User: My target is an FtsK gamma domain-containing protein from the Telluria group, possibly just one domain of it.

Target sequence: MISVAEIAAAIEFVRGLRVAHGALLACPVSRLQVRFRLGYQHACRLAAALEAQGFWEIVVTPSGLRGARLK

Starting nanobody (VHH): QVQLVESGGGLVQPGGSLRLSCAASGFIPRISSMGWYRQAPGKQRELVARFFFRGGTRYADSVKGRFTISGDNAKNTVYLQMNSLKPEDTAVYYCNAFILVDLERKLYDDYWGQGTQVTVSS

Predicted structure:
Amino acid sequence: MISVAEIAAAIEFVRGLRVAHGALLACPVSRLQVRFRLGYQHACRLAAALEAQGFWEIVVTPSGLRGARLK
Amino acid sequence: QVQLVESGGGLVQPGGSLRLSCAASGFIPRISSMGWYRQAPGKQRELVARFFFRGGTRYADSVKGRFTISGDNAKNTVYLQMNSLKPEDTAVYYCNAFILVDLERKLYDDYWGQGTQVTVSS
């Protein structure tokens, strides 16, 4: 389960990254882990929750690298 | 407890069409969004399309212009109309719902269907 407050904090964090780095963000799960001191599985769930809320889209390049396209 | 019931998968020739549906049933306080993911053998699961009940849709680039997601809020149901199907669309398609499961504690959880096979072959 993911709280509304947790999602809101993650959105504000990623907005700051968008300003600094643009609309395509590398290493989305790792960035959540570091910022919020999360285990991998919880960070994956938070990343999926951001996608389910329409904030970003997880993308996979042909090489298999993962990123997030921010909205 | 929430249950997702998927239907509409099957075998179709290239260029054909299929319509998937997914109905959420049980005790459902508020669904935020529902969508479809797919996974082909040896591939990572990927978003296909997502419908937001407060407005908006999202599509993977590979399906834009061919697939259309729609929703019926009164029935807690989403539909995926898949046109101009290609062999590359062959996968198990999974329904996902993101639900506010505890209004007082403001907690979300997601639910998955069992998956429905879509096969596009001559």

Where does the nanobody sit?

Advisor: It covers the target's N-terminal stretch, M1 to I7, and a helix end around target A52 and Q53. Numbering is sequential along each chain, not by an antibody scheme. All structures and binding changes here are computed predictions, not measurements.

User: The first round is R58H in CDR2. The arginine hydrogen-bonds to the backbone of target G54 and lies against both it and the like-charged K71. Is the variant worth synthesizing for tighter binding?

Advisor: No, it is predicted to bind worse, and no reliable pose emerges. Histidine may be too short to keep the backbone bond. The starting design remains the parent sequence.

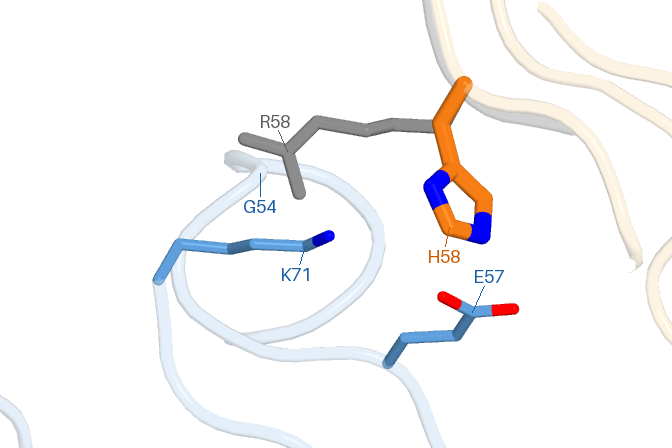
R58H laid onto the earlier pose, with the old side chain gray, the new one orange, and target G54, E57 and K71 blue. Dashes in these pictures mark polar contacts in a single prediction; the text follows the consensus of the predictions, so the two can differ.

User: In CDR3, Y108 pairs backbone to backbone with target I2 and rests on V4 and I7. Does Y108F reduce affinity?

Advisor: Yes, predicted affinity falls, and the placement becomes uncertain. Phenylalanine lacks only the hydroxyl, so that group seems to matter, though the contacts don't show why.

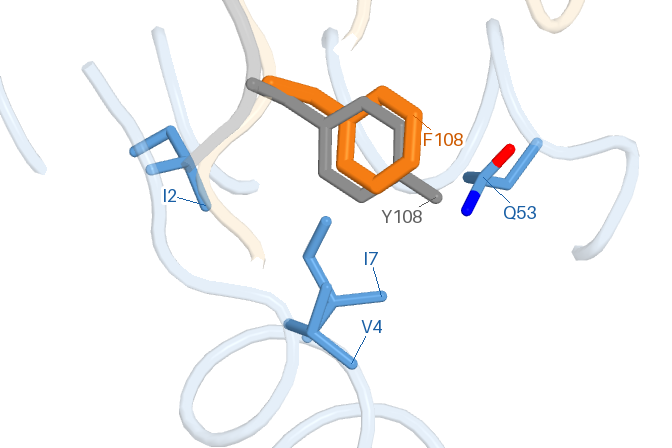
Y108F laid onto the earlier pose, with target I2, V4, I7 and Q53.

User: D110 in CDR3 has no consistent target contact. Does D110L make this a weaker binder?

Advisor: No, a much stronger one is predicted. Leucine settles against target R45 and A48, probably covering nonpolar helix surface that suits aspartate poorly. The gain comes although binder S32 loses its hydrogen bond to target Q53, and binder R58 and F98 stop packing against target K71 and I7, respectively. D110L joins the parent sequence.

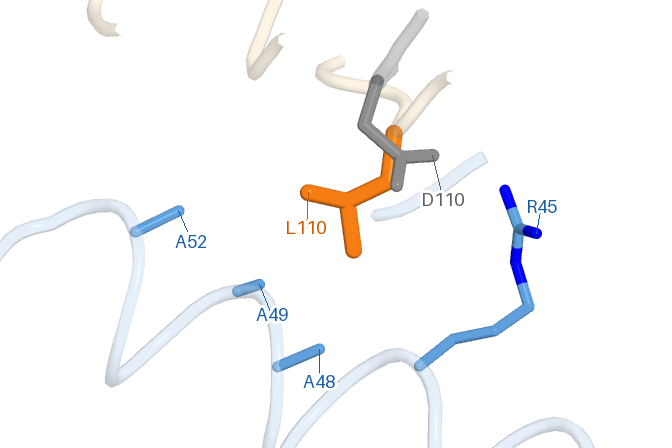
D110L with target R45, A48, A49 and A52.

User: Is Y108I, replacing the ring over target V4 and I7, expected to increase affinity?

Advisor: No, a large decrease is expected, with no dependable pose. Hydrophobicity alone apparently isn't enough for this patch.

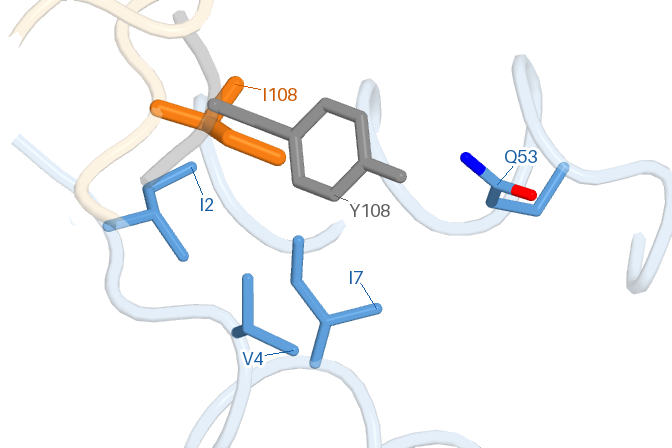
Y108I with target I2, V4, I7 and Q53.

User: What's the binding verdict on Y108L, at the same patch?

Advisor: Unfavorable: much weaker predicted binding, and an uncertain complex. Leucine branches farther from the backbone than isoleucine, so the branch point is unlikely to be the whole problem.

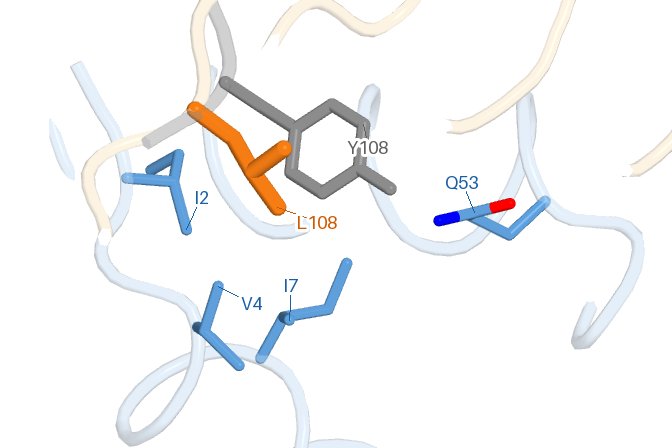
Y108L with target I2, V4, I7 and Q53.

User: Y108R puts a long, charged side chain there. Is it worth synthesizing?

Advisor: No, it is predicted to bind far worse and cannot be placed reliably. A charge probably sits badly beside the target's valine and isoleucines.

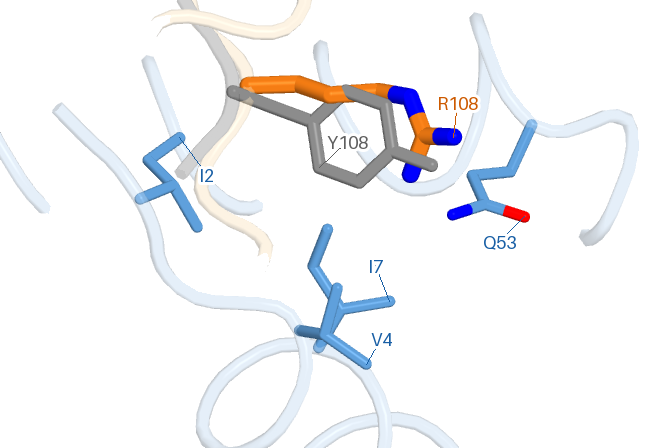
Y108R laid onto the earlier pose, with target I2, V4, I7 and Q53.

User: Does shrinking that tyrosine with Y108V reduce affinity?

Advisor: Yes, predicted affinity drops sharply, again without a settled pose. Valine likely cannot fill the space the ring occupies.

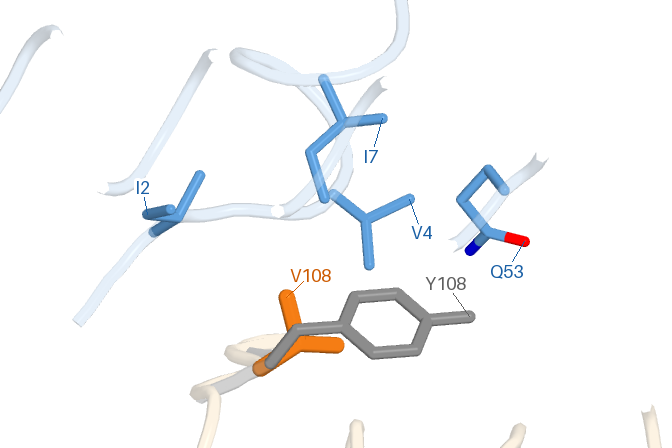
Y108V with target I2, V4, I7 and Q53.

User: R50 in CDR2 leans on target A52. Does R50L make the binder weaker?

Advisor: Yes, weaker in the prediction. Leucine still touches target A52, and binder S32 regains its bond to target Q53, but framework L47 loses a contact the parent sequence makes with target E57. Arginine's length or polar tip may help seat this face.

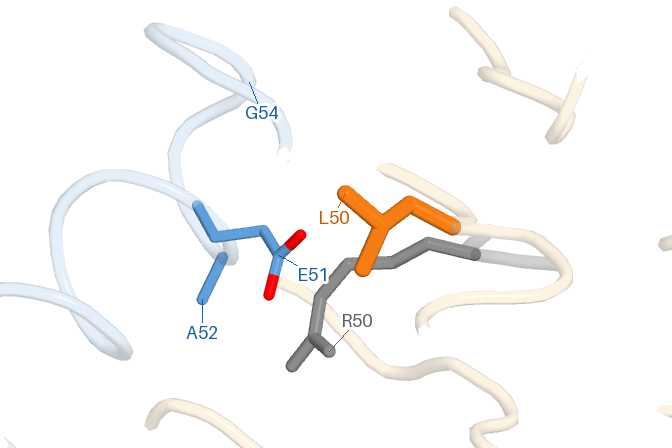
R50L with target E51, A52 and G54.

User: F98 in CDR3 lies against target A49, A52 and Q53. Is F98W expected to increase affinity?

Advisor: No, a decrease is expected. Tryptophan keeps target A49 and A52, reaches I2 and I7, and hydrogen-bonds to Q53, but framework Q44 leaves target V60. The larger ring may shift the whole nanobody, offsetting its local gains.

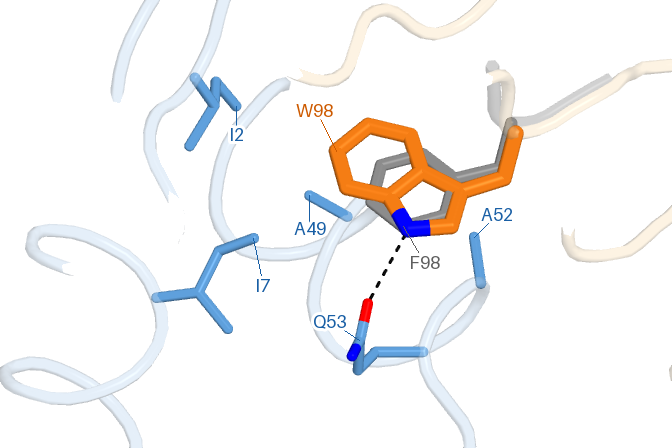
F98W with target I2, I7, A49, A52 and Q53.

User: S33 in CDR1 hydrogen-bonds to the backbone of target A52. What's the verdict on S33T?

Advisor: Unfavorable: much weaker computed binding. The bond survives and binder F98 regains target I7, while binder L47 loses target E57. The added methyl may crowd the helix end, but these contacts hardly explain so large a drop.

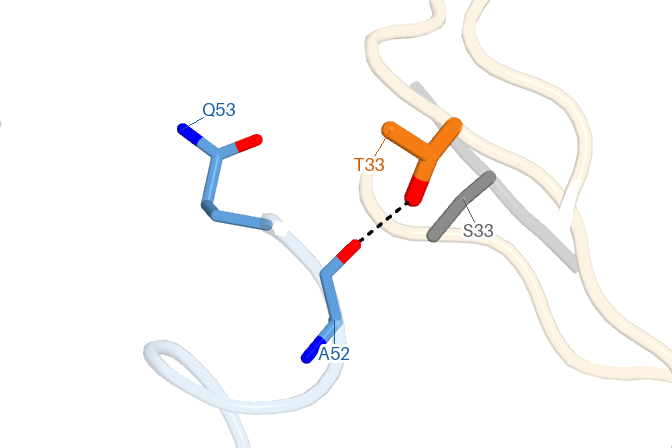
S33T with target A52 and Q53.

User: R50F swaps the arginine on target A52 for a ring. Is it worth synthesizing?

Advisor: No, it is predicted to bind far worse, with no trustworthy pose. Both nonpolar replacements fall short, suggesting that this position benefits from arginine's flexibility or polarity.

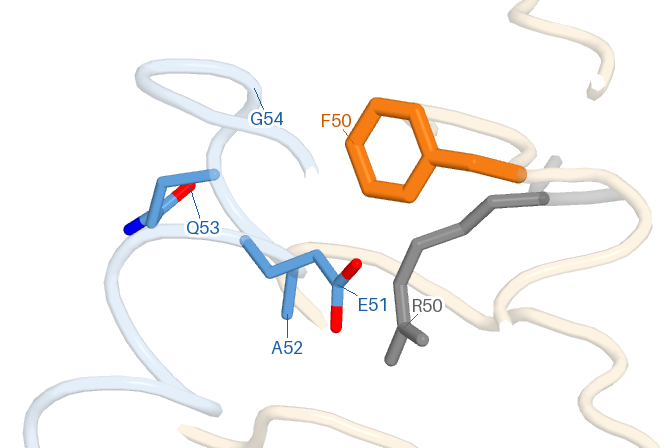
R50F with target E51, A52, Q53 and G54.

User: This round tries R58H with D110L present. Binder R58 now merely sits near the positive charge of target K71. Does the replacement reduce affinity?

Advisor: No, it raises predicted affinity. Histidine hydrogen-bonds to target E57 and K71, and probably relieves the repulsion. In the first round, arginine had a bond to target G54 to lose, which may explain the opposite result. R58H joins D110L in the parent sequence.

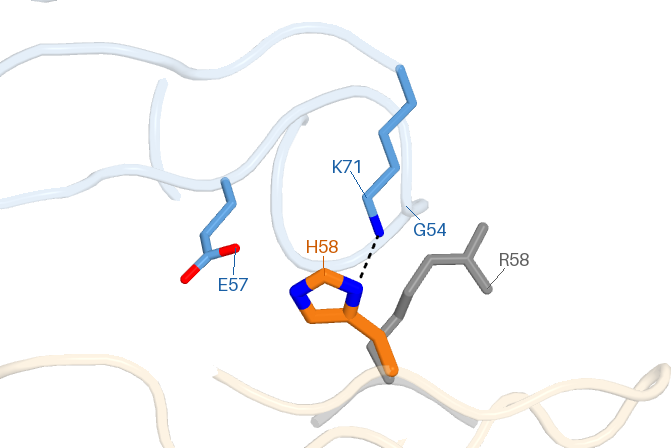
R58H with target G54, E57 and K71.

User: F52 in CDR2 covers target Q53 and G54. Does F52W weaken binding?

Advisor: No, predicted binding is about unchanged. Tryptophan keeps those contacts and adds packing and a backbone hydrogen bond at target A52, while binder D109 gains a salt bridge to target R45. The position seems to have room, but the additions bring no clear benefit, so F52 stays.

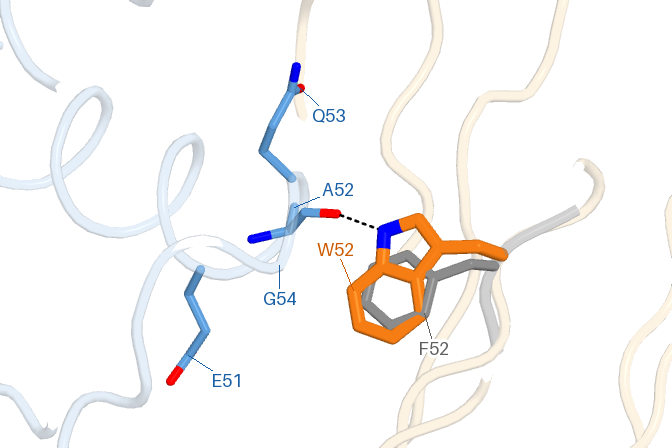
F52W with target E51, A52, Q53 and G54.

User: Binder Y108 still meets target I2, V4 and I7. Is Y108L expected to increase affinity in this parent sequence?

Advisor: No, a large decrease is again expected, with the pose unresolved. The preference for tyrosine appears to persist alongside binder H58.

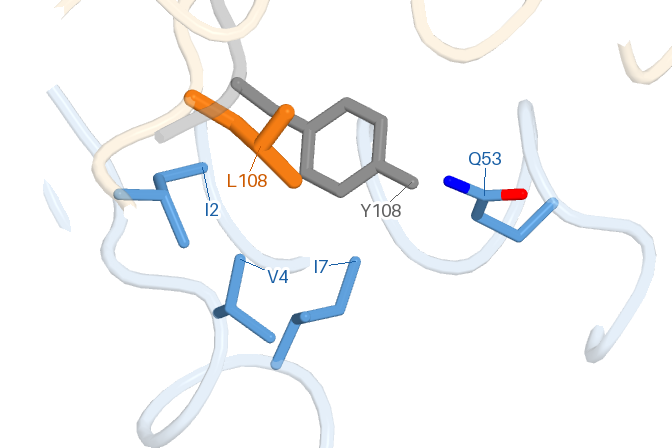
Y108L with target I2, V4, I7 and Q53.

User: What's the verdict on Y108H, which offers those target residues a polar ring?

Advisor: Unfavorable: far weaker modelled binding and no reliable placement. Histidine is smaller and more polar, so the site may need tyrosine's particular combination of ring, reach and hydroxyl.

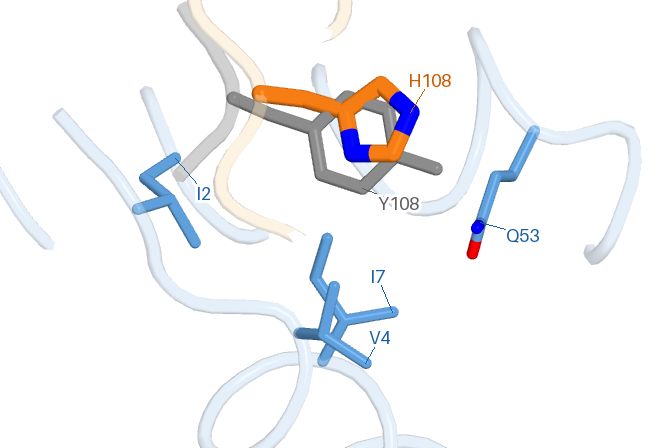
Y108H laid onto the earlier pose, with target I2, V4, I7 and Q53.

User: Binder L110 now rests on target A48. Is L110R worth synthesizing?

Advisor: No, it is predicted to bind far worse, without a convincing pose. Arginine likely spoils the nonpolar contact and brings positive charge near target R45.

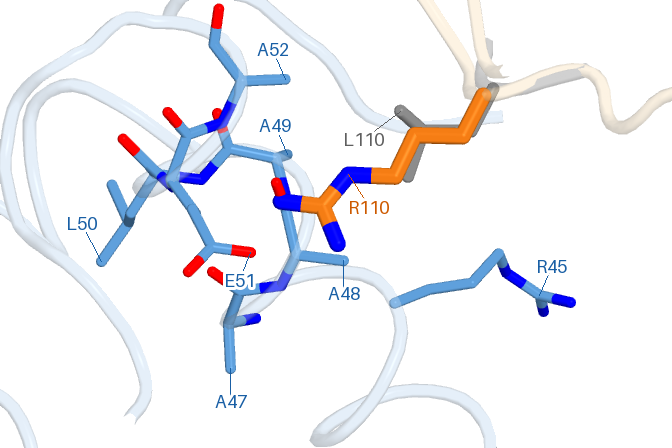
L110R laid onto the earlier pose, with target residues including R45, A48 and A52.

User: D109 in CDR3 touches target M1. Does D109L reduce affinity?

Advisor: Yes, predicted affinity falls steeply, and the pose is uncertain. That contact alone doesn't explain it. Aspartate may shape the loop or complement nearby target R45.

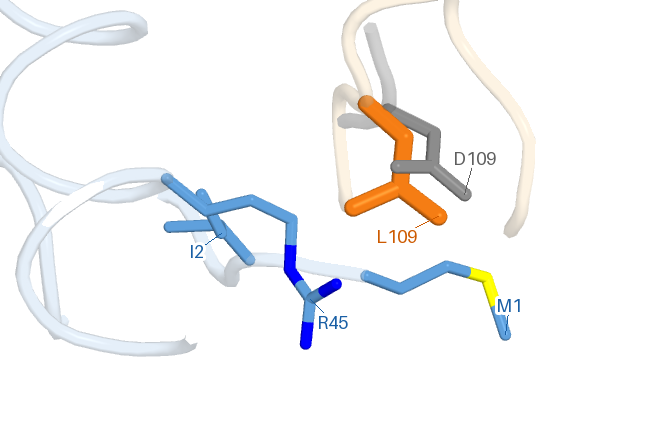
D109L laid onto the earlier pose, with target M1, I2 and R45.

User: Which design is best overall?

Advisor: The one carrying R58H and D110L. Its predicted binding is far better than the starting design's, though confidence in the interface is only moderate.

Its sequence: QVQLVESGGGLVQPGGSLRLSCAASGFIPRISSMGWYRQAPGKQRELVARFFFRGGTHYADSVKGRFTISGDNAKNTVYLQMNSLKPEDTAVYYCNAFILVDLERKLYDLYWGQGTQVTVSS

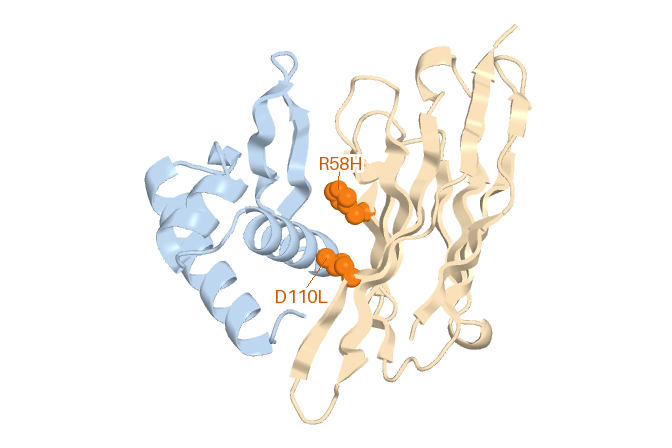
The whole final complex, with the target pale blue, the binder pale orange, and binder H58 and L110 as orange spheres.

User: What does this target want from a binder?

Advisor: The predictions favor a CDR3 running along the target's N-terminus, with binder K106 and Y108 pairing with the backbones of target V4 and I2. They favor tyrosine at binder position 108 over every alternative tried, aspartate over leucine at 109, and nonpolar leucine over either charged residue at 110, against target A48.

Around target A52, they favor the binder's small S33, long polar R50, and aromatic F98 and F52, with tryptophan tolerated at 52. With L110 present, they prefer histidine at 58, bonding to target E57 and K71. Framework Y37 and L47 add support at target E51, as does Q44 at target V60, G64 and R66.

The changes to avoid, by these predictions, are replacing binder Y108, adding bulk at 33 or 98, making 50 or 109 nonpolar, and putting a charge at 110.